Researcher: The target is a translation initiation inhibitor from Hexamitidae: MPTPTFLVCPDVVKFENVGQIAVVNGMVYLGGSVGIDKSGTLHKTLEEQTRQTFDNIRKCLEYANSGLDCIVSLNIFLSTSLSDSEEARFNELYREVFCTPATRPCRCCVRAQLQEGLLVEVVNVVAAQK

The starting binder is a nanobody: QVQLQESGGGLVQAGGSLRLSCTYSGQNVIPVVVGWFRQAPGKERETVATINYLTRSTQYADAVKGRFTISRDNAKDTVYLEMNSLKPEDTAVYYCASPKLGGGSLDYSNWGQGTQVTVSS

Modelled complex:
């Protein structure tokens, strides 16, 4: 029975209670990703948090021999505080990250009350290893 | 990059109060963790209090519990250290700092200049 290998990317924030990267059977599983950079700062705007969140995901996936183009599925939590226009802006940024419509990951997106200051959290990222 | 600047230090008599301010600036950001530290002459720098923006948790050194309060005002981009019932042993240079969080370790590498607090008997 295969046992997962857990990794920690030195260039991405790591939270005490959260496994950051797990690899098993050629698949990569990420812990929740948020817009906090490795220097310990949170950007105040949705746009900057979104870009930082996907940069963190990219770095974790690359550290595990994967990439954004290898993502099978993910879930998105958007803060209940966002307006409809802010959600629309998030989706524009999302389409920039996943710019090929035919290969966009399986996705579920919901509103949630996140920890204070967080506007977006991407969870349950699953990707194939290259 | 977040830059930190302390203010509010000075001379105060024992039993008095001071409020220190740590203002952070740079690129419209919030440091997730901020700590207050102090260093008396001939002693090693020690942690006084920490605050985590996301969890709202605070931690205090035993020597200051019940006398000092750390708080944050995000509208002013400032972390405060309210110091009450000051004692001569609280005399030190006080620093605010924020840690890097990459890889999960707390690495306090981003420091302010420091502000002198002197408590006379």
């Amino acid at each position: 029975m295969p046992t997962p290998t857990f990794l920690v990317c030195p260039d991405v924030v790591k939270f005490e209670n959260v496994g950051q990267i797990a690899v098993v059977n050629g698949m990569v599983y990420l812990g929740g990703s948020v817009g906090i950079d490795k220097s310990g700062t949170l950007h105040k705007t949705l746009e900057e948090q979104t870009r930082q969140t996907f940069d963190n995901i990219r770095k974790c996936l690359e550290y595990a021999n994967s990439g954004l183009d290898c993502i099978v599925s993910l879930n998105i939590f958007l803060s209940t505080s966002l307006s409809d226009s802010e959600e629309a802006r998030f989706n524009e940024l999302y389409r920039e990250v996943f710019c090929t419509p035919a290969t966009r990951p399986c996705r579920c997106c919901v509103r949630a009350q996140l920890q204070e200051g967080l506007l977006v959290e991407v969870v349950n990222v699953v990707a194939a290893q290259k | 990059q977040v830059q930190l600047q302390e203010s509010g230090g000075g001379l105060v008599q024992a039993g008095g109060s001071l409020r220190l301010s740590c203002t952070y600036s740079g690129q419209n950001v919030i440091p997730v963790v901020v700590g207050w530290f102090r260093q008396a002459p001939g002693k090693e720098r020690e942690t006084v209090a920490t605050i985590n923006y996301l969890t709202r948790s605070t931690q205090y050194a035993d020597a200051v519990k019940g006398r000092f309060t750390i708080s944050r005002d995000n509208a002013k981009d400032t972390v405060y250290l309210e110091m009450n019932s000051l004692k001569p042993e609280d005399t030190a240079v006080y620093y605010c700092a924020s840690p890097k969080l990459g890889g999960g370790s707390l690495d306090y590498s981003n420091w302010g200049q420091g502000t002198q607090v002197t408590v006379s008997s």

How does it sit?

Modeller: Every structure and outcome here is calculated, not measured. Numbering is sequential along each chain, not an antibody scheme. The binder's CDR1 lies along target G40 to K44, with backbone hydrogen bonds from N28, I30 and V32. In CDR2, Y53 meets target E116 and G117, L54 meets I36 and L118, and R56 forms a salt bridge with E116. CDR3 hydrogen-bonds to the backbone of target V12, K14 and K38, while framework D77 pairs with target K44.

Researcher: Does the first replacement, V32S in CDR1, strengthen binding?

Modeller: No, predicted binding is far weaker. Valine rests against target I36 and G40; with serine, no reliable pose emerges. This spot probably needs nonpolar bulk.

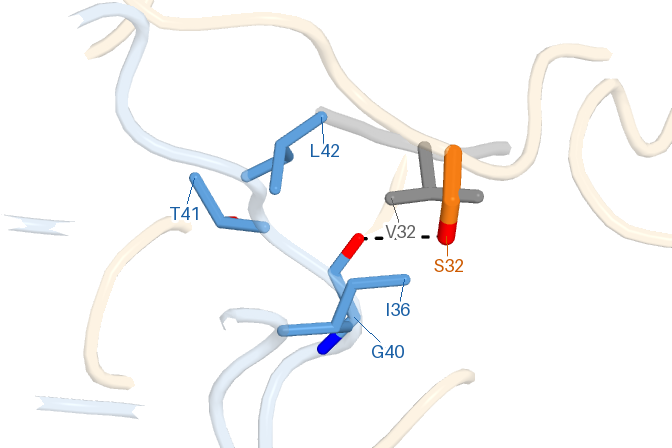
V32S near target I36, G40, T41 and L42, with the old side chain gray, the new orange and target residues blue. Throughout, dashed lines are the polar contacts of just the one model drawn; the text counts only contacts that most of the models share.

Researcher: Does V33I, next door, tighten or loosen the modelled complex?

Modeller: It tightens it greatly and becomes the incumbent. Neither residue keeps steady contact with the target, so contacts don't explain it. The extra carbon may improve the binder's internal packing.

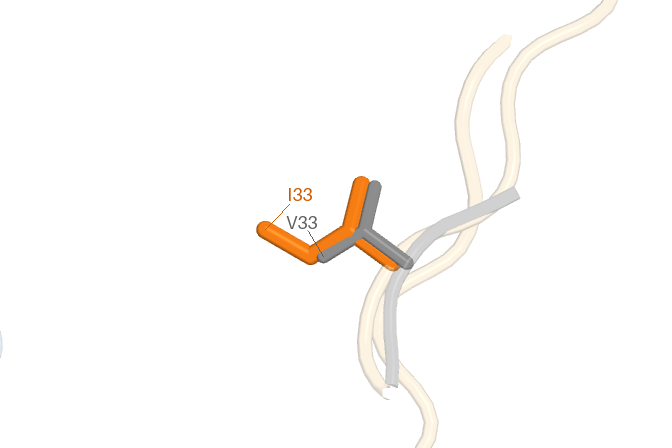
V33I, with no target residue close enough to draw.

Researcher: Does R56G/L101Y undermine the incumbent?

Modeller: Yes, severely, in the prediction. No dependable pose remains. Glycine cannot bridge to target E116, and tyrosine may crowd leucine's place against target V13 and G40, but either could be responsible.

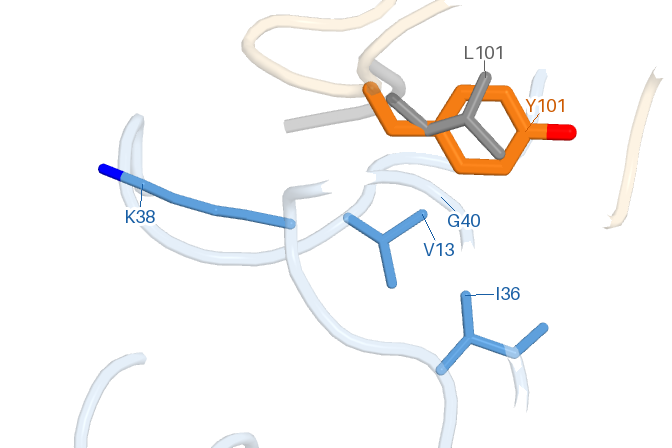
L101Y beside target V13, I36, K38 and G40.

Researcher: What does P99G/K100L, in CDR3, do to binding?

Modeller: Predicted binding becomes much weaker. Position 99 still only grazes the target, and leucine touches target K38 as well as S39. But binder L101 and G102 lose their backbone bonds to K38, and L101 leaves G40. Trading rigid proline for glycine may slacken the loop.

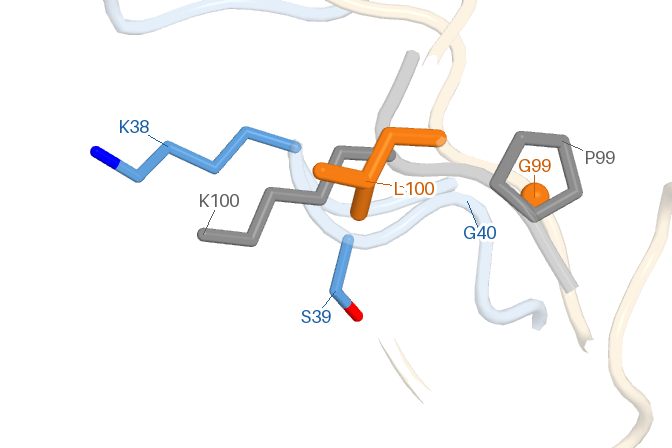
P99G/K100L near target K38, S39 and G40.

Researcher: Is I30H/K100H expected to enhance or reduce affinity?

Modeller: Neither, so the incumbent stays. H30 keeps the backbone bond to target L42 and contact with K44, H100 still meets S39, and binder V29 gains contact with L42. Both positions seem tolerant.

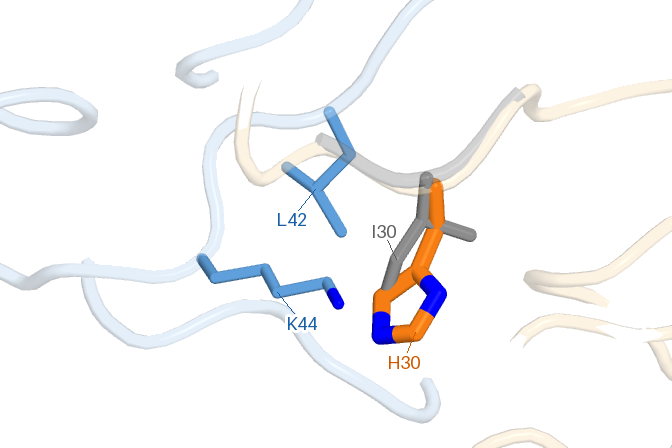
I30H beside target L42 and K44.

Researcher: Does N28Q/G102Q/G103V make a better or worse binder?

Modeller: A far worse one, by prediction, with no trustworthy pose. The original residues bond through their backbones: N28 to target K44, G102 to K38, G103 to P10 and V12. Side chains at the glycines may obstruct that close approach, though no replacement is isolated.

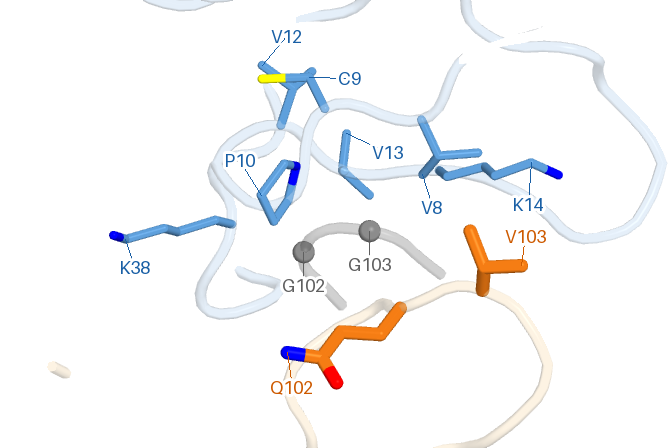
G102Q/G103V laid onto the earlier pose, near target P10, V12 and K38.

Researcher: Does Y53W/L54I/P99I strengthen binding?

Modeller: No, predicted binding falls sharply, and the binder has no clear placement. Y53 had met target L42, E116 and G117, and L54 had met I36 and L118. Reshaping both while removing the CDR3 proline leaves the cause open.

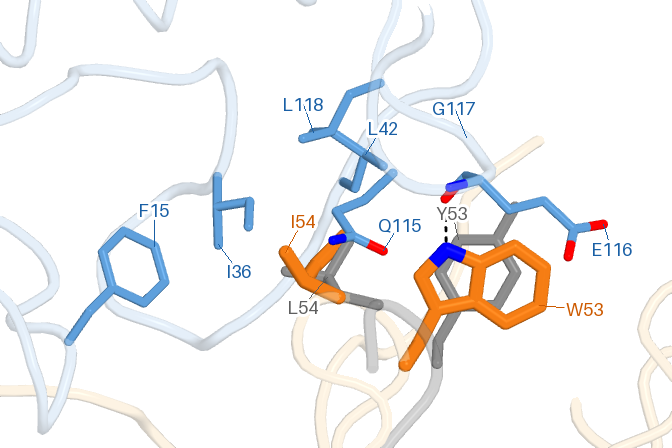
Y53W/L54I near target I36, L42, E116, G117 and L118.

Researcher: Does Y53L/P99I tighten or loosen the modelled complex?

Modeller: It loosens it greatly, again without a credible pose. Leucine lacks the ring that lay against target E116 and G117, and the proline, though scarcely touching the target, may shape CDR3.

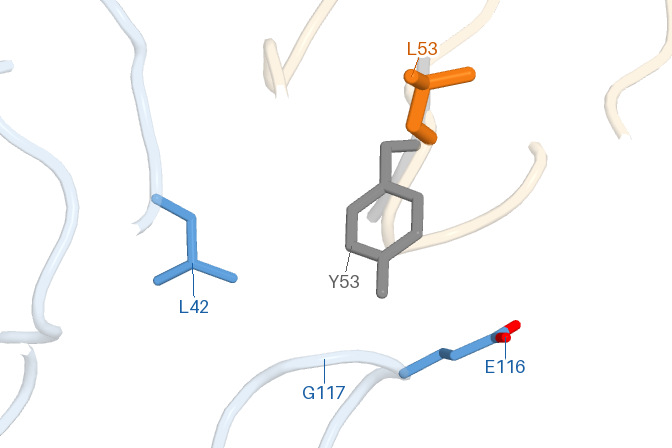
Y53L beside target L42, E116 and G117.

Researcher: Does R56N/K100L undermine the incumbent?

Modeller: No, it improves predicted binding and takes over. N56 only brushes target E116, so that salt bridge is dispensable. L100 keeps contact with target S39, binder I30 gains L42, and L54 loses I36. Shedding positive charge near target K38 may help, though credit is shared. K100L's presence here also points to P99G in the earlier loss.

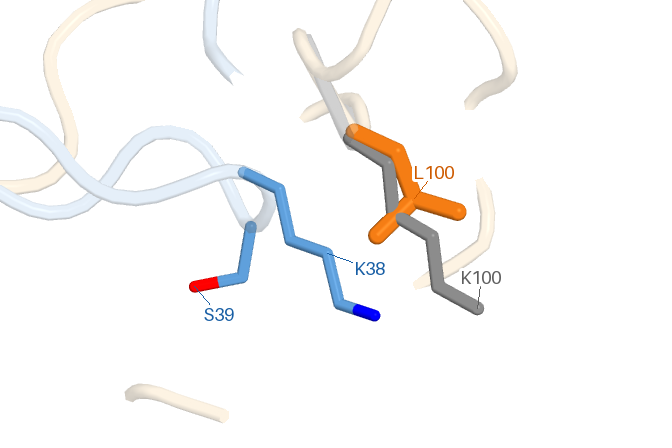
K100L beside target K38 and S39.

Researcher: What does Y53W alone do at this step?

Modeller: Predicted binding becomes far weaker. Tryptophan retains target E116 but loses G117, and binder I30 loses target L42. The larger ring apparently sits poorly in this background.

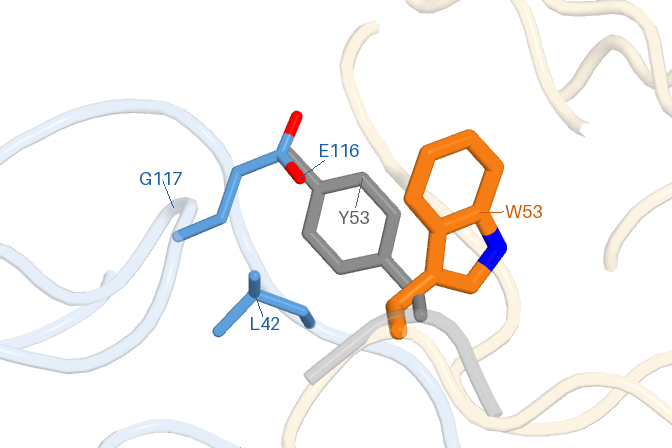
Y53W near target L42, E116 and G117.

Researcher: Is P31I, in CDR1, expected to enhance or reduce affinity?

Modeller: Neither, and it is not kept. Both residues just skim target G40. Binder Y53 trades packing against target G117 for hydrogen bonds to the E116 and G117 backbone, and L54 gains F15, without net benefit.

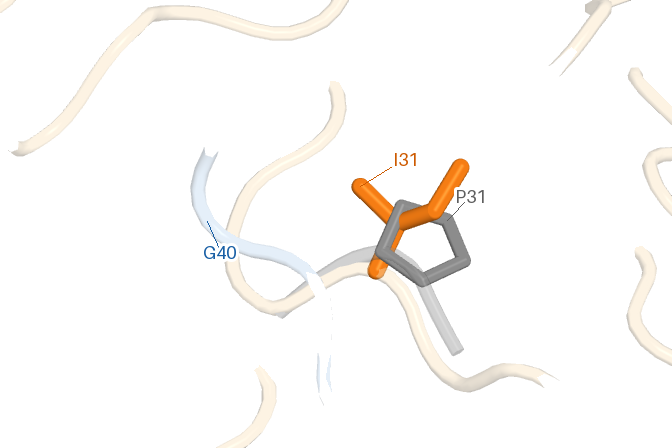
P31I beside target G40.

Researcher: Does T55R, in CDR2, make a better or worse binder?

Modeller: A worse one, as modelled. Threonine grazes target Q115; arginine grazes Q115 and N17 without finding a salt bridge. Binder L54 regains target I36, but I30 loses L42.

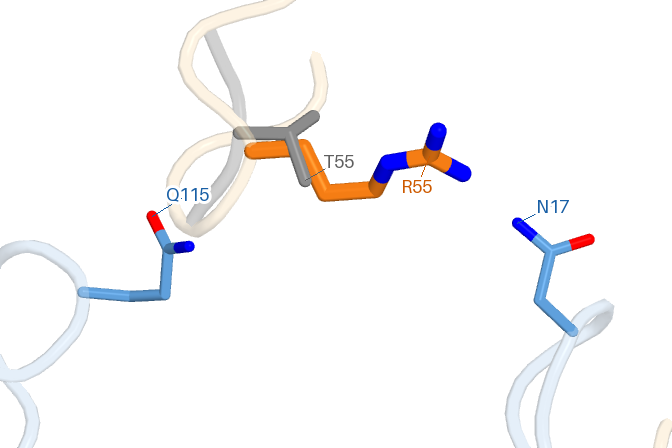
T55R near target N17 and Q115.

Researcher: Does combining them as Y53W/T55R strengthen binding?

Modeller: No, predicted binding is weaker. W53 meets target L42, E116 and G117, and L54 gains F15, but R55 has no lasting contact. Binder I30 loses target L42, and N74 loses a hydrogen bond to E116.

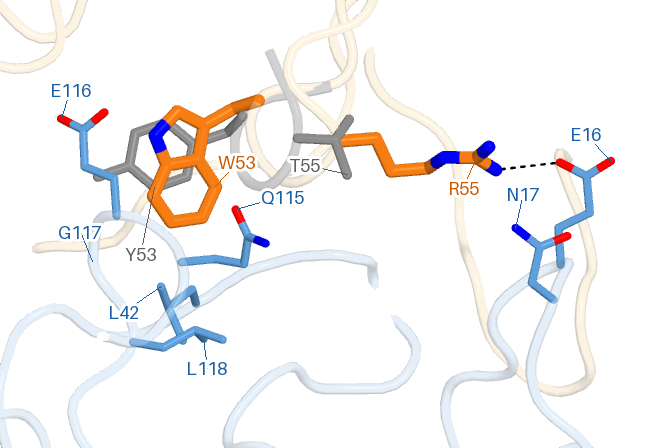
Y53W/T55R near target L42, Q115, E116 and G117.

Researcher: Does Y53L/G103L tighten or loosen the modelled complex?

Modeller: It loosens it greatly. L53 loses steady target contact. L103 touches target P10 but forfeits glycine's backbone bonds to P10 and V12. Binder G102 also loses its bond to K38, and I30 its contact with L42. Both CDR2 and CDR3 seem to suffer.

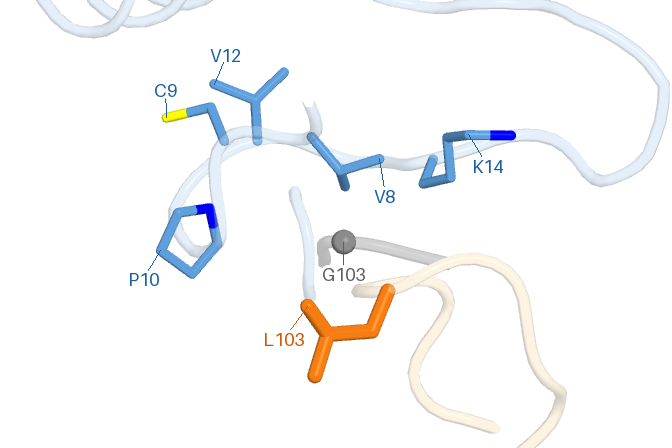
G103L near target C9, P10 and V12.

Researcher: Does L54V/P99K/G102E undermine the incumbent?

Modeller: Yes, heavily, in the prediction, leaving no convincing pose. Valine shortens the side chain that reached target L118, while CDR3 loses its proline and the glycine bonded to target K38. Their effects cannot be separated.

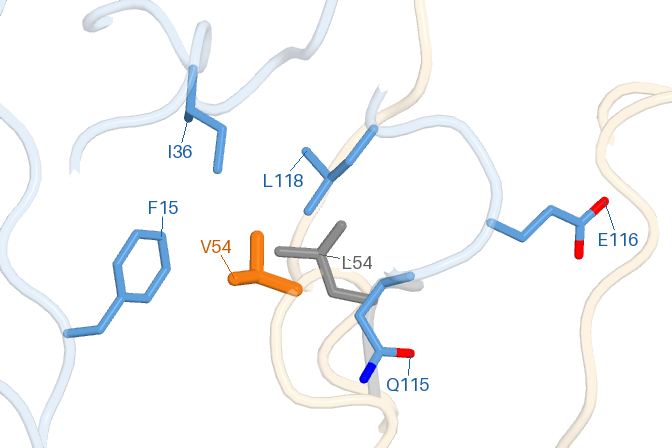
L54V near target F15, I36 and L118.

Researcher: What consequence does T55I have?

Modeller: Predicted binding becomes weaker. Isoleucine loses threonine's light touch on target Q115. Binder Y53 gains a hydrogen bond to the E116 backbone and L54 gains F15 and I36, but I30 loses L42 and N74 loses E116. With arginine also unfavorable, a small polar residue seems preferable.

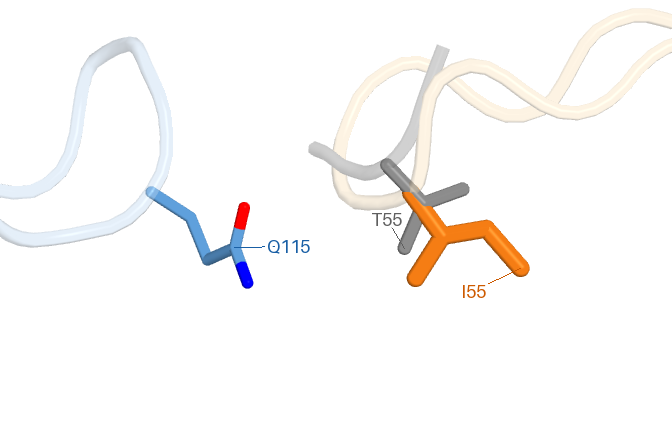
T55I beside target Q115.

Researcher: Is P31I/Y53W/L100E expected to enhance or reduce affinity?

Modeller: It is expected to enhance it, and becomes the incumbent. W53 now lies against target L42, Q115 and L118, hydrogen-bonding to Q115 and the E116 backbone. Binder L54 shifts from L118 to F15 and V2 gains T41, although R72 loses a salt bridge and N74 a hydrogen bond to E116. I31 still skims target G40, and E100 meets S39, where its charge may suit nearby K38. Since Y53W alone hurt and P31I alone was neutral, the gain may depend on the combination; L100E is never isolated.

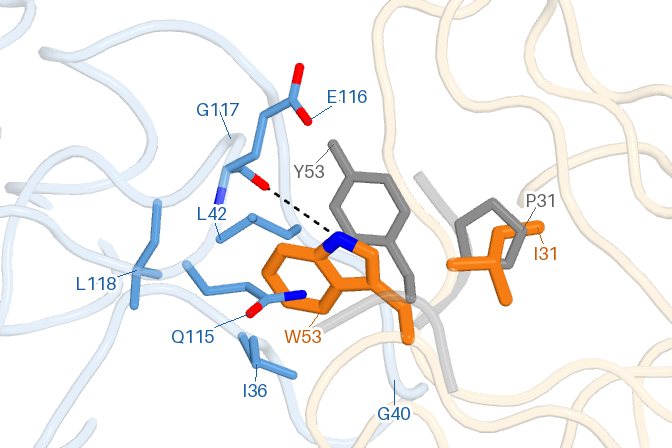
P31I/Y53W near target G40, L42, Q115, E116 and L118.

Researcher: Which design is best overall?

Modeller: This incumbent, P31I/V33I/Y53W/R56N/K100E relative to the start, with far stronger predicted binding and a confidently modelled interface: QVQLQESGGGLVQAGGSLRLSCTYSGQNVIIVIVGWFRQAPGKERETVATINWLTNSTQYADAVKGRFTISRDNAKDTVYLEMNSLKPEDTAVYYCASPELGGGSLDYSNWGQGTQVTVSS

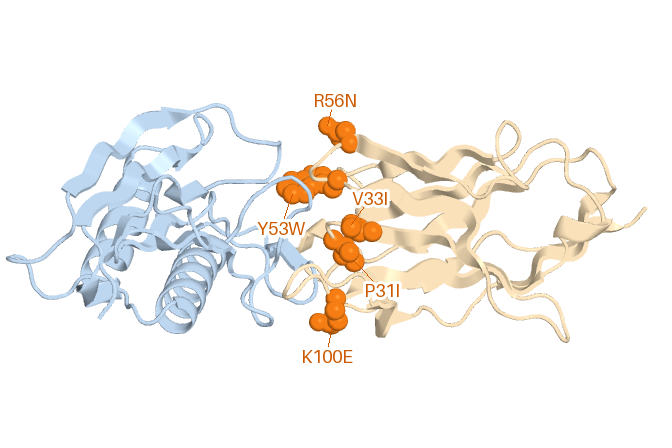
The final complex, target pale blue and binder pale orange, with side chains that differ from the start as orange spheres.

Researcher: What does this target want from a binder?

Modeller: The predictions favor backbone pairing: binder 28, 30 and 32 with target K44, L42 and G40, and 101 to 103 with K38 and the stretch from C9 to K14. They favor nonpolar valine at 32, isoleucine at 33, leucine at 54 and 101, and an aromatic ring at 53, with tryptophan helping only alongside I31 and E100. D77's salt bridge to target K44 persists, whereas neither 56 nor 100 needs a positive charge. They disfavor serine at 32 and bulkier residues at 55. Keep P99, G102 and G103 too: every variant replacing any of them fares far worse, though always with other changes present.